The target is a bacterial PIN domain-containing protein, possibly just one domain of it. The site combines a helical face with neighbouring loops, mixing hydrophobic and charged side chains.

Target sequence: MAFLLDSNIIIYSYSSEYEYLRALIVDESCIVSEISRVEVLGYHKLKKEEEKYVKDVFKYAPIIVPDEDVFDRAIEIRKKYNLKLGDSLIAATASVHDLEIYTRNLGDFERVIGLKCFNPIH

Starting antibody Fv: VH: EVQLVQSGAEVKKPGASVKVSCKASGYTLTDYAMHWVRQAPGQGLEWIGGIIPKYRITYYRRKFQGRVTMTADTSTSTVYMELSSLRSEDTAVYYCARVLFKSFSLRSGIAYWGQGTLVTVSS VL: DVQVTQSPSSLSASVGDRVTITCRSSQSLLFLYVKNMLSWYLHKPGKAPQLLIYDASNRASGVPDRFSGSGSGTDFTLTISSLQPEDFATYYCLQSFSWPQTFGQGTKVEIK

This is the structural model for those sequences.
């Protein structure tokens, strides 16, 4: 089953503590979103070394550009479950494309009925 | 059994377009990425681009950008590559080729190849 | 574009010979310190290419044990430990690290 990485998983994979998460990024079933690219690369405290690393991740991982179906679903999810905008868009992307979300934030995503979530952090 | 069956050989004049089909069987088209690769006479293999049918993500080599379009029709399990504004140097055997693993990445090895389609561009 | 250069361009060998082919990349193909994005193919005239090695060192299913791949970063080697009659072909490496993906120029292995 293909999986969608939440933005924080990508960030964590840079550090030596979470280096094992890099196996997920090179996994043949890994997908990322343009939403996550904005969140990660747009972070105002991003260090130059981190920026180079995450640019490489987004250059090489398969990346979904949200379309009207994703936005329509995100509106439904946000209204029903009161998720933040970014989380609603990630959840909608996973729902529309039948993806499992890999995230540390199971509490928010598990509330969305029918959404598969997994925390890859030990 | 995985099979990729391509449309037959074509002869075209410079400036025309060609659309090569690649019909997939033995697997679900939307589960795997697909490459297009060509070989001109006496030359090596050249990557043209690829498509991820499930998400309609395409990648094209820059020299083909604006001349190539890759599409998928899931109802017929067929991928297409259309190349326009043909030149004599576009004469080649064109291959469709599926990635090794069930994945949505063009970066894995290329395991299953079509039989090839000879496209000849001559005046 | 990432360039990959094979050496030699051609070679002549006899059945039973050990053959080595190198592929050198203009930049590292080691993605995230985990995976080398390099594969090897065999191609005979009139036939489709055949995958031999993926991720630099992994043998594809059904590929004989005499084929092995090694190397990391910029320098990669395909080795055929004991050349067989069916191994006379042209061999290509492919980098899949950067867009566009690029093949090496090919190495033609001919019977001596």
């Amino acid at each position: 089953m293909a999986f969608l990485l939440d933005s924080n998983i990508i960030i964590y994979s840079y550090s030596s503590e979470y280096e094992y998460l890099r196996a997920l990024i090179v996994d043949e079933s890994c997908i990322v979103s343009e939403i996550s690219r904005v969140e990660v690369l747009g972070y105002h405290k991003l260090k130059k070394e981190e920026e180079k690393y995450v640019k490489d991740v987004f250059k090489y991982a398969p990346i979904i550009v949200p379309d009207e179906d994703v936005f329509d679903r995100a509106i439904e999810i946000r209204k029903k479950y009161n998720l933040k905008l970014g989380d609603s868009l990630i959840a909608a992307t996973a729902s529309v494309h039948d993806l499992e979300i890999y995230t540390r934030n199971l509490g928010d995503f598990e509330r969305v009925i029918g959404l598969k979530c997994f925390n890859p952090i030990h | 059994e995985v099979q990729l069956v391509q449309s037959g050989a074509e002869v075209k004049k410079p400036g025309a377009s060609v659309k090569v089909s690649c019909k997939a069987s033995g697997y679900t088209l939307t589960d795997y990425a697909m490459h297009w690769v060509r070989q001109a006479p006496g030359q090596g293999l050249e990557w043209i681009g690829g498509i991820i049918p499930k998400y309609r993500i395409t990648y094209y080599r820059r020299k083909f950008q604006g001349r190539v379009t890759m599409t998928a029709d899931t109802s017929t399990s067929t991928v297409y590559m259309e190349l326009s504004s043909l030149r004599s140097e576009d004469t080649a055997v064109y291959y469709c080729a599926r990635v090794l693993f069930k994945s949505f990445s063009l970066r894995s090895g290329i395991a299953y190849w079509g039989q090839g389609t000879l496209v000849t561009v001559s005046s | 574009d990432v360039q990959v250069t094979q050496s030699p361009s051609s070679l002549s060998a006899s059945v039973g010979d050990r053959v080595t082919i190198t592929c050198r990349s203009s930049q590292s193909l080691l993605f995230l310190y985990v995976k080398n994005m390099l594969s090897w193919y065999l191609h005979k005239p009139g036939k489709a290419p055949q995958l031999l090695i993926y991720d630099a060192s992994n043998r594809a299913s059904g590929v004989p044990d005499r084929f092995s791949g090694s190397g990391s970063g910029t320098d990669f080697t395909l080795t055929i430990s004991s050349l067989q009659p069916e191994d006379f072909a042209t061999y290509y490496c492919l980098q899949s690290f950067s867009w566009p993906q690029t093949f090496g120029q090919g190495t033609k292995v001919e019977i001596k």

All structures and binding outcomes here were predicted by computer, and none came from an experiment. Binder residues carry HC or LC for the heavy or light chain, and unprefixed residues belong to the target. Numbering is sequential along each chain and follows no antibody scheme. Each round was compared with the parent, meaning the best design up to that point.

Round 1 tried HC Ser103His in CDR-H3, where the serine rested against target Glu28. Computed binding stayed about level, and the serine was retained. Histidine met the same glutamate and nothing else, so its extra bulk apparently had little to offer.

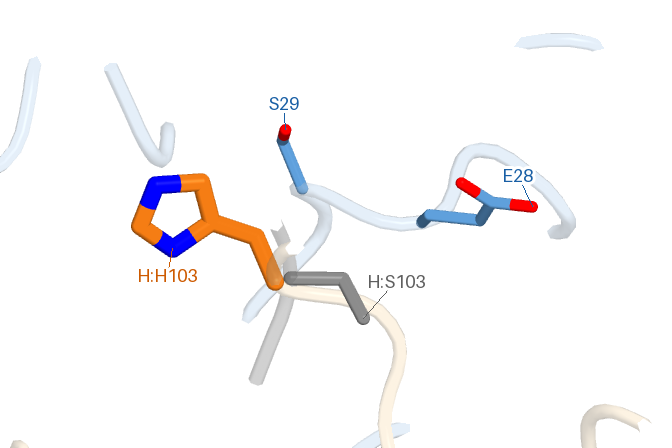
HC Ser103His beside target Glu28 and Ser29, with the old side chain in gray, the new one in orange and target residues in blue. The close-ups each come from a single predicted structure, whose polar contacts are dashed; the discussion ignores those that don't recur across predictions.

Round 2 made LC Trp99Tyr in CDR-L3, replacing a ring that only grazed target Lys59. The variant outperformed the parent in silico and took its place. Tyrosine made equally marginal contact with Lys59, so the contacts did not explain the gain.

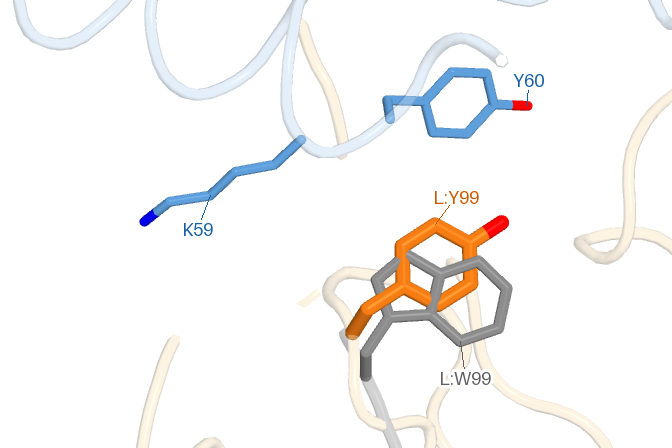
LC Trp99Tyr, shown with target Lys59 and Tyr60.

In round 3, LC Phe97Leu changed a CDR-L3 residue at the fringe of target Tyr60. It was computed to be roughly neutral and was not kept. Leucine sat more firmly against Tyr60, and CDR-L1 rearranged its contacts with Arg22 and Val26, but HC Ile52 lost Pro62 and LC Phe31 lost Asp56. The gains and losses may have cancelled.

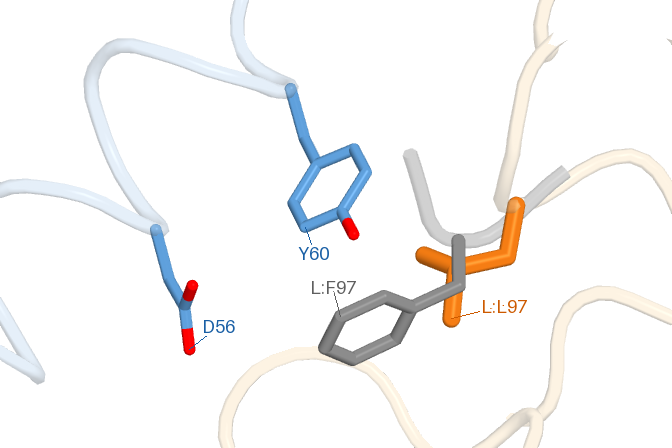
LC Phe97Leu near target Asp56 and Tyr60.

Round 4 combined HC Tyr55Phe in CDR-H2 with LC Met37Tyr in CDR-L1. The old HC tyrosine lay against target Ala2, Ile31, His97 and Leu99, and the LC methionine against Tyr60. Computed binding went up, and both mutations were carried forward.

HC Phe55 now contacted Ile64 and His97, while LC Tyr37 only brushed Val26. Nearby, HC Lys54 reached His97, HC Phe104 reached Ile31 but lost its backbone hydrogen bond with Glu28, and HC Ser105 replaced HC Ile52 against Pro62. Removing a hydroxyl may have suited the largely hydrophobic patch around HC Phe55, but neither mutation was tested alone, so neither can take the credit.

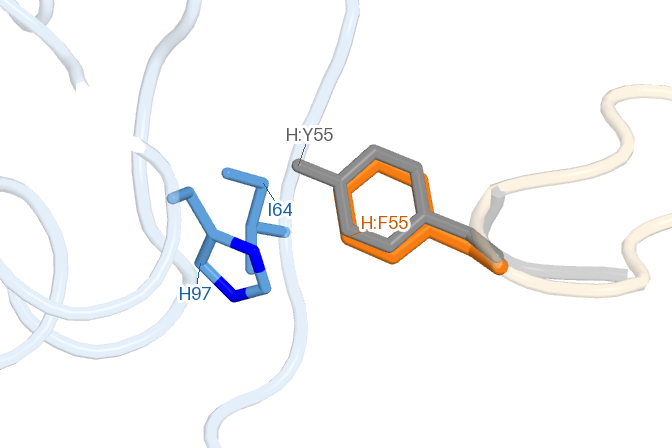
HC Tyr55Phe with target Ile64 and His97, the old binder superimposed on the new pose.

Round 5 tested HC Ser103Gly. In this parent, the serine leaned on target Glu28 and hydrogen-bonded to its backbone. The mutation was predicted to strengthen binding and joined the parent. Glycine itself hardly reached Glu28 and Ser29, but its neighbour HC Phe104 regained the backbone hydrogen bond with Glu28 and added packing against Ser29 and Pro62. Some other contacts went, including a hydrogen bond from HC Ser108 to Glu28. Glycine allows backbone shapes that serine and histidine disfavor, which plausibly let the adjacent ring seat better.

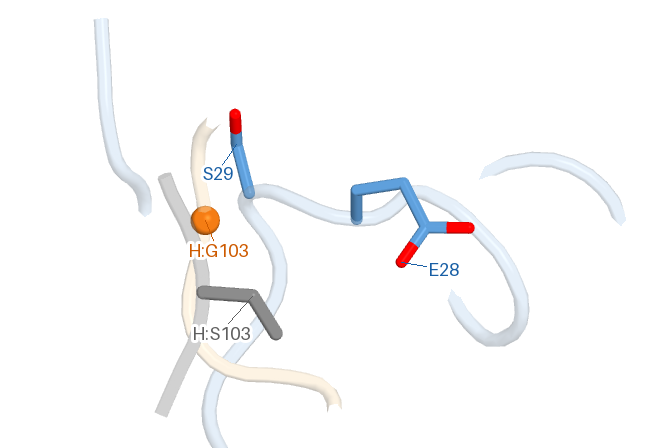
HC Ser103Gly next to target Glu28 and Ser29.

Round 6 introduced LC Lys35Val in CDR-L1, where the lysine formed a salt bridge with target Glu28. Predicted binding was essentially unchanged, so the parent stood. Valine settled against Val26, and LC Phe31 picked up Ile25. The new hydrophobic contacts may have offset the lost charge pair, or the salt bridge may have been worth little, as is common on protein surfaces.

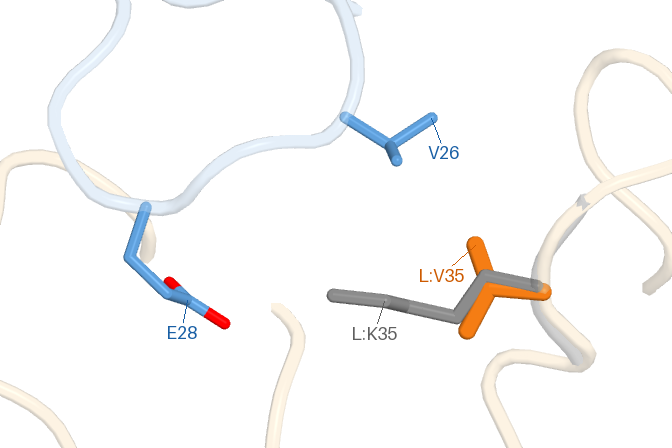
LC Lys35Val with target Val26 and Glu28.

Round 7 made LC Tyr99Trp, restoring the starting residue where the tyrosine by now had no consistent target contact. This was computed to be favorable, and the variant became the parent. Tryptophan again only skimmed Lys59, but LC Tyr37 now packed against and hydrogen-bonded to Tyr60, and HC Ile52 recovered Pro62, although LC Leu32 lost Val57. The preference ran opposite to round 2, which suggests an indirect effect that depended on the mutations adopted in between.

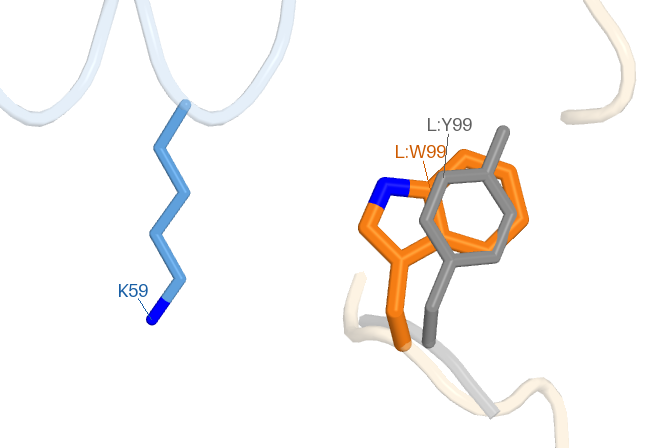
LC Tyr99Trp beside target Lys59.

In round 8, the mutation was HC Arg107Gln in CDR-H3. The arginine lay along target Tyr60 and hydrogen-bonded to its backbone. Computed binding went down, and arginine stayed. Glutamine preserved the packing but not the hydrogen bond, probably because the shorter side chain could not place a donor where arginine did.

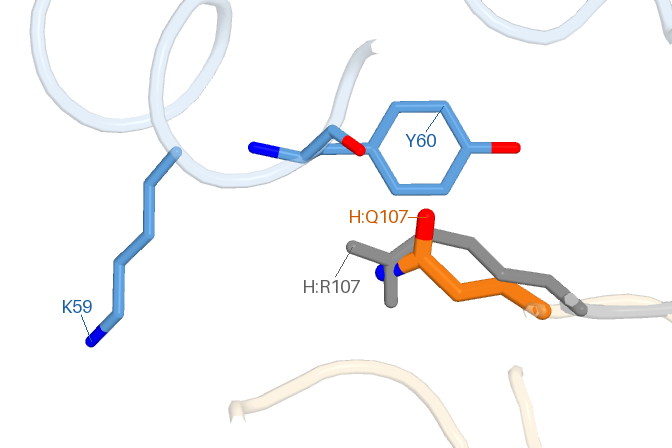
HC Arg107Gln, shown with target Lys59 and Tyr60.

Round 9 tried LC Leu32Tyr in CDR-L1, where the leucine touched target Arg22, Ile25 and Tyr53. The variant about matched the parent in silico and was set aside. Tyrosine kept Arg22 and Tyr53, gave up Ile25, and gained packing and a hydrogen bond with Asp56. LC Phe31 made the opposite trade, from Asp56 to Ile25, while HC Phe104 lost Pro62 and LC Phe97 lost Tyr60. Despite the new hydrogen bond, the larger side chain seemed mainly to redistribute contacts.

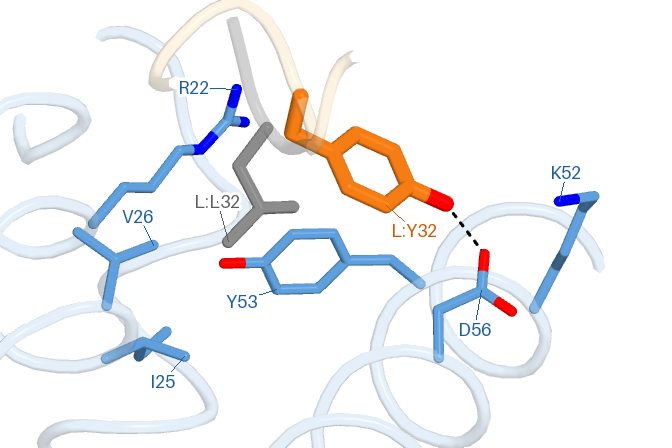
LC Leu32Tyr among target Arg22, Ile25, Tyr53 and Asp56.

Round 10 paired HC Phe104Met with HC Ser108Asp, both in CDR-H3. The phenylalanine contacted target Ala2, Ser29, Ile31 and Pro62 and shared a backbone hydrogen bond with Glu28, which the serine only just reached. Together the mutations were predicted to weaken binding, and both were dropped. Methionine held the backbone bond but packed only against Ile31, and the aspartate brought a negative charge up against Glu28. Lost packing and charge repulsion were both plausible causes, and this round could not separate them.

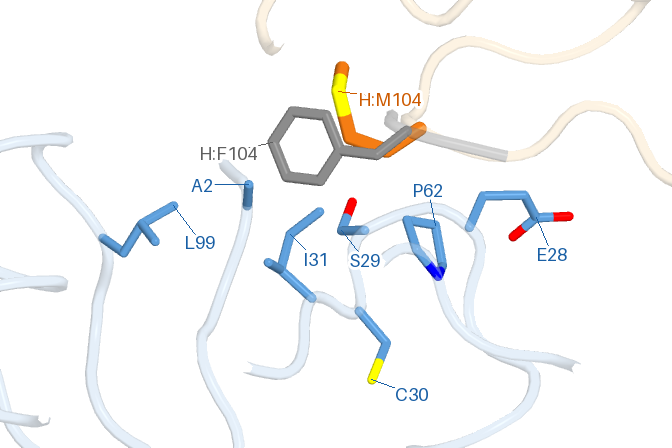
HC Phe104Met with target Ala2, Glu28, Ser29, Ile31 and Pro62.

Round 11 made LC Phe31Leu in CDR-L1, where the ring spanned target Val26, Asp56 and Tyr60. It underperformed the parent in silico and was not adopted. Leucine still met Val26 and Tyr60 but missed Asp56, and LC Tyr37 lost both its packing and its hydrogen bond with Tyr60. The phenylalanine may therefore have both covered the helical face and helped hold its neighbours in position.

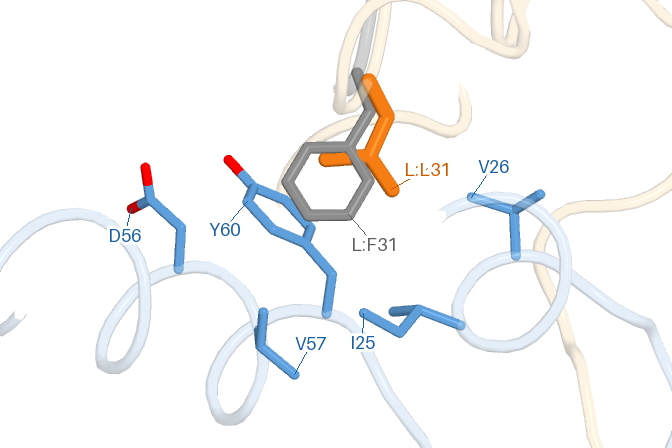
LC Phe31Leu near target Val26, Asp56 and Tyr60.

Round 12 tested HC Ser105Arg in CDR-H3, at a serine with only glancing contact to target Glu28. The mutation was computed to be unfavorable, leaving the parent unchanged. Yet arginine hydrogen-bonded to the backbones of Ile25, Asp27 and Cys30 and packed against Glu28, Cys30, Tyr60 and Pro62. HC Ile57 also gained Pro62, while HC Phe104 lost it and LC Phe97 lost Tyr60. Stripping water from a large charged group and disturbing those rings may have cost more than the added contacts returned.

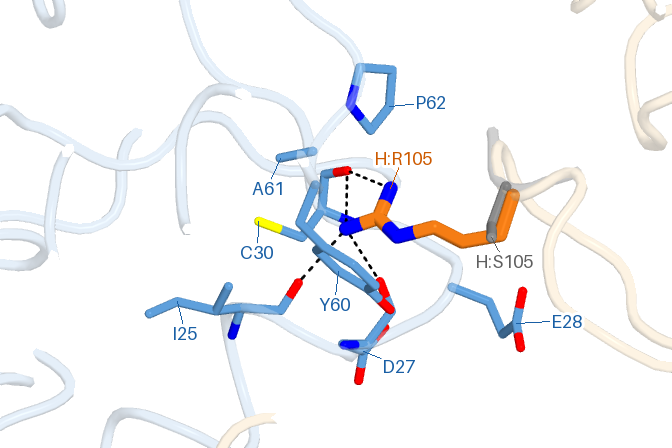
HC Ser105Arg among target Ile25, Asp27, Glu28, Cys30, Tyr60 and Pro62.

In round 13, LC Trp99Arg replaced the tryptophan at the edge of target Lys59. Computed binding went down sharply, and tryptophan was kept. Arginine touched Lys59 just as lightly, but HC Ile52 lost Pro62, LC Phe31 lost Asp56, and LC Tyr37 lost its hydrogen bond to Tyr60. An aromatic residue here, whether tryptophan or tyrosine, may support the surrounding loops, and a positive charge near Lys59 could have added a penalty.

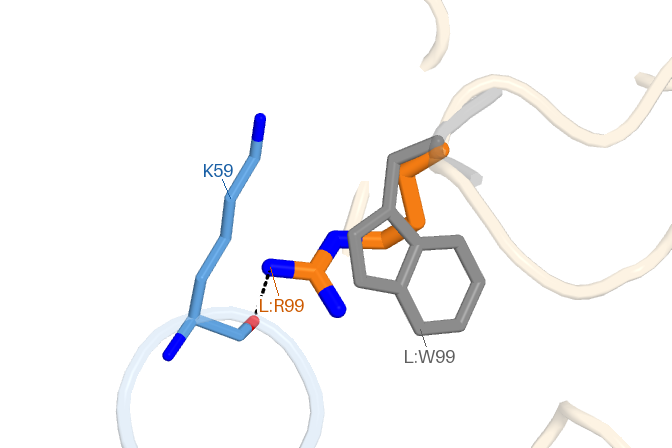
LC Trp99Arg beside target Lys59.

Round 14 tried HC Arg107Leu, at the arginine that packed against target Tyr60 and bonded to its backbone. This was predicted to weaken binding greatly, so the parent remained. Leucine still lay against Tyr60, but its side chain cannot donate a hydrogen bond, and HC Phe104 lost Pro62. New hydrogen bonds from HC Ser108 to Glu28 and from LC Trp99 to the Lys59 backbone evidently did not compensate. Taken with the glutamine result, this suggested that packing alone was not enough here.

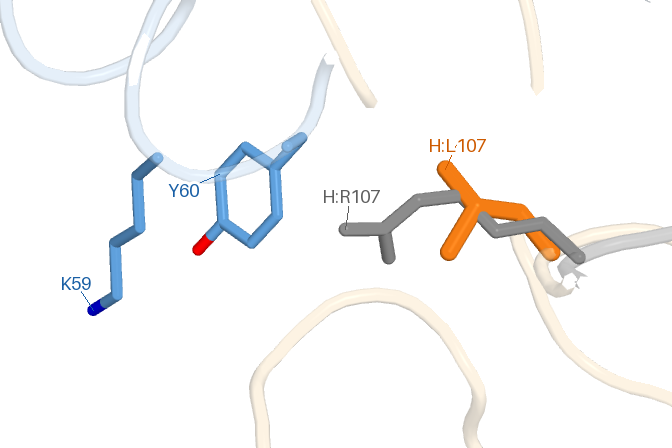
HC Arg107Leu, shown with target Lys59 and Tyr60.

The best design overall was the one from round 7, which differed from the start by HC Tyr55Phe, HC Ser103Gly and LC Met37Tyr. It far outperformed the starting Fv in silico, and its interface was predicted with confidence.

Final sequence: VH: EVQLVQSGAEVKKPGASVKVSCKASGYTLTDYAMHWVRQAPGQGLEWIGGIIPKFRITYYRRKFQGRVTMTADTSTSTVYMELSSLRSEDTAVYYCARVLFKGFSLRSGIAYWGQGTLVTVSS VL: DVQVTQSPSSLSASVGDRVTITCRSSQSLLFLYVKNYLSWYLHKPGKAPQLLIYDASNRASGVPDRFSGSGSGTDFTLTISSLQPEDFATYYCLQSFSWPQTFGQGTKVEIK

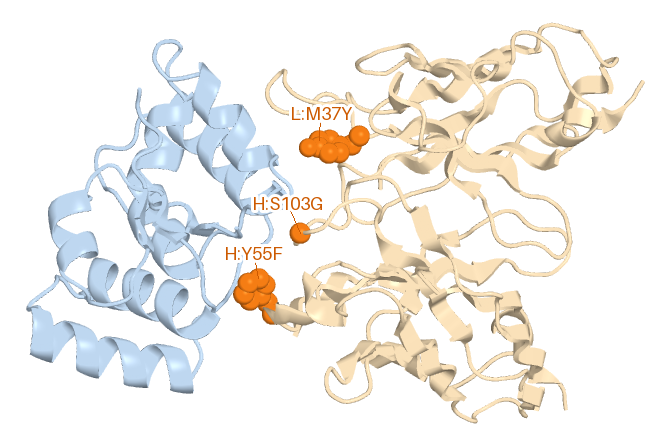
The whole final complex, with the target in pale blue, the binder in pale orange and the side chains that differ from the start as orange spheres.

On the target's loops, the predictions favor hydrophobic rings and backbone hydrogen bonding. HC Phe104 covers Ala2, Ser29, Ile31 and Pro62 while pairing with the Glu28 backbone, and glycine is the preferred neighbour at HC 103. HC Phe55, favored jointly with LC Tyr37, meets Ile31, Ile64 and His97, supported by HC Ile52 on Pro62 and HC Lys54 at the His97 backbone.

On the helical face, they favor surrounding Tyr60 with a long hydrogen-bond donor, HC Arg107, and the rings of LC Phe31 and LC Tyr37. LC 99 does best as an aromatic despite its slight target contact, with tryptophan preferred in the final background. There is more latitude at LC 32, LC 35 and LC 97, which tolerated tyrosine, valine and leucine respectively.

The predictions argue most strongly against leucine at HC 107 and arginine at LC 99. They also disfavor glutamine at HC 107, leucine at LC 31, arginine in place of the small HC Ser105, and methionine at HC 104 combined with an aspartate at HC 108 facing Glu28.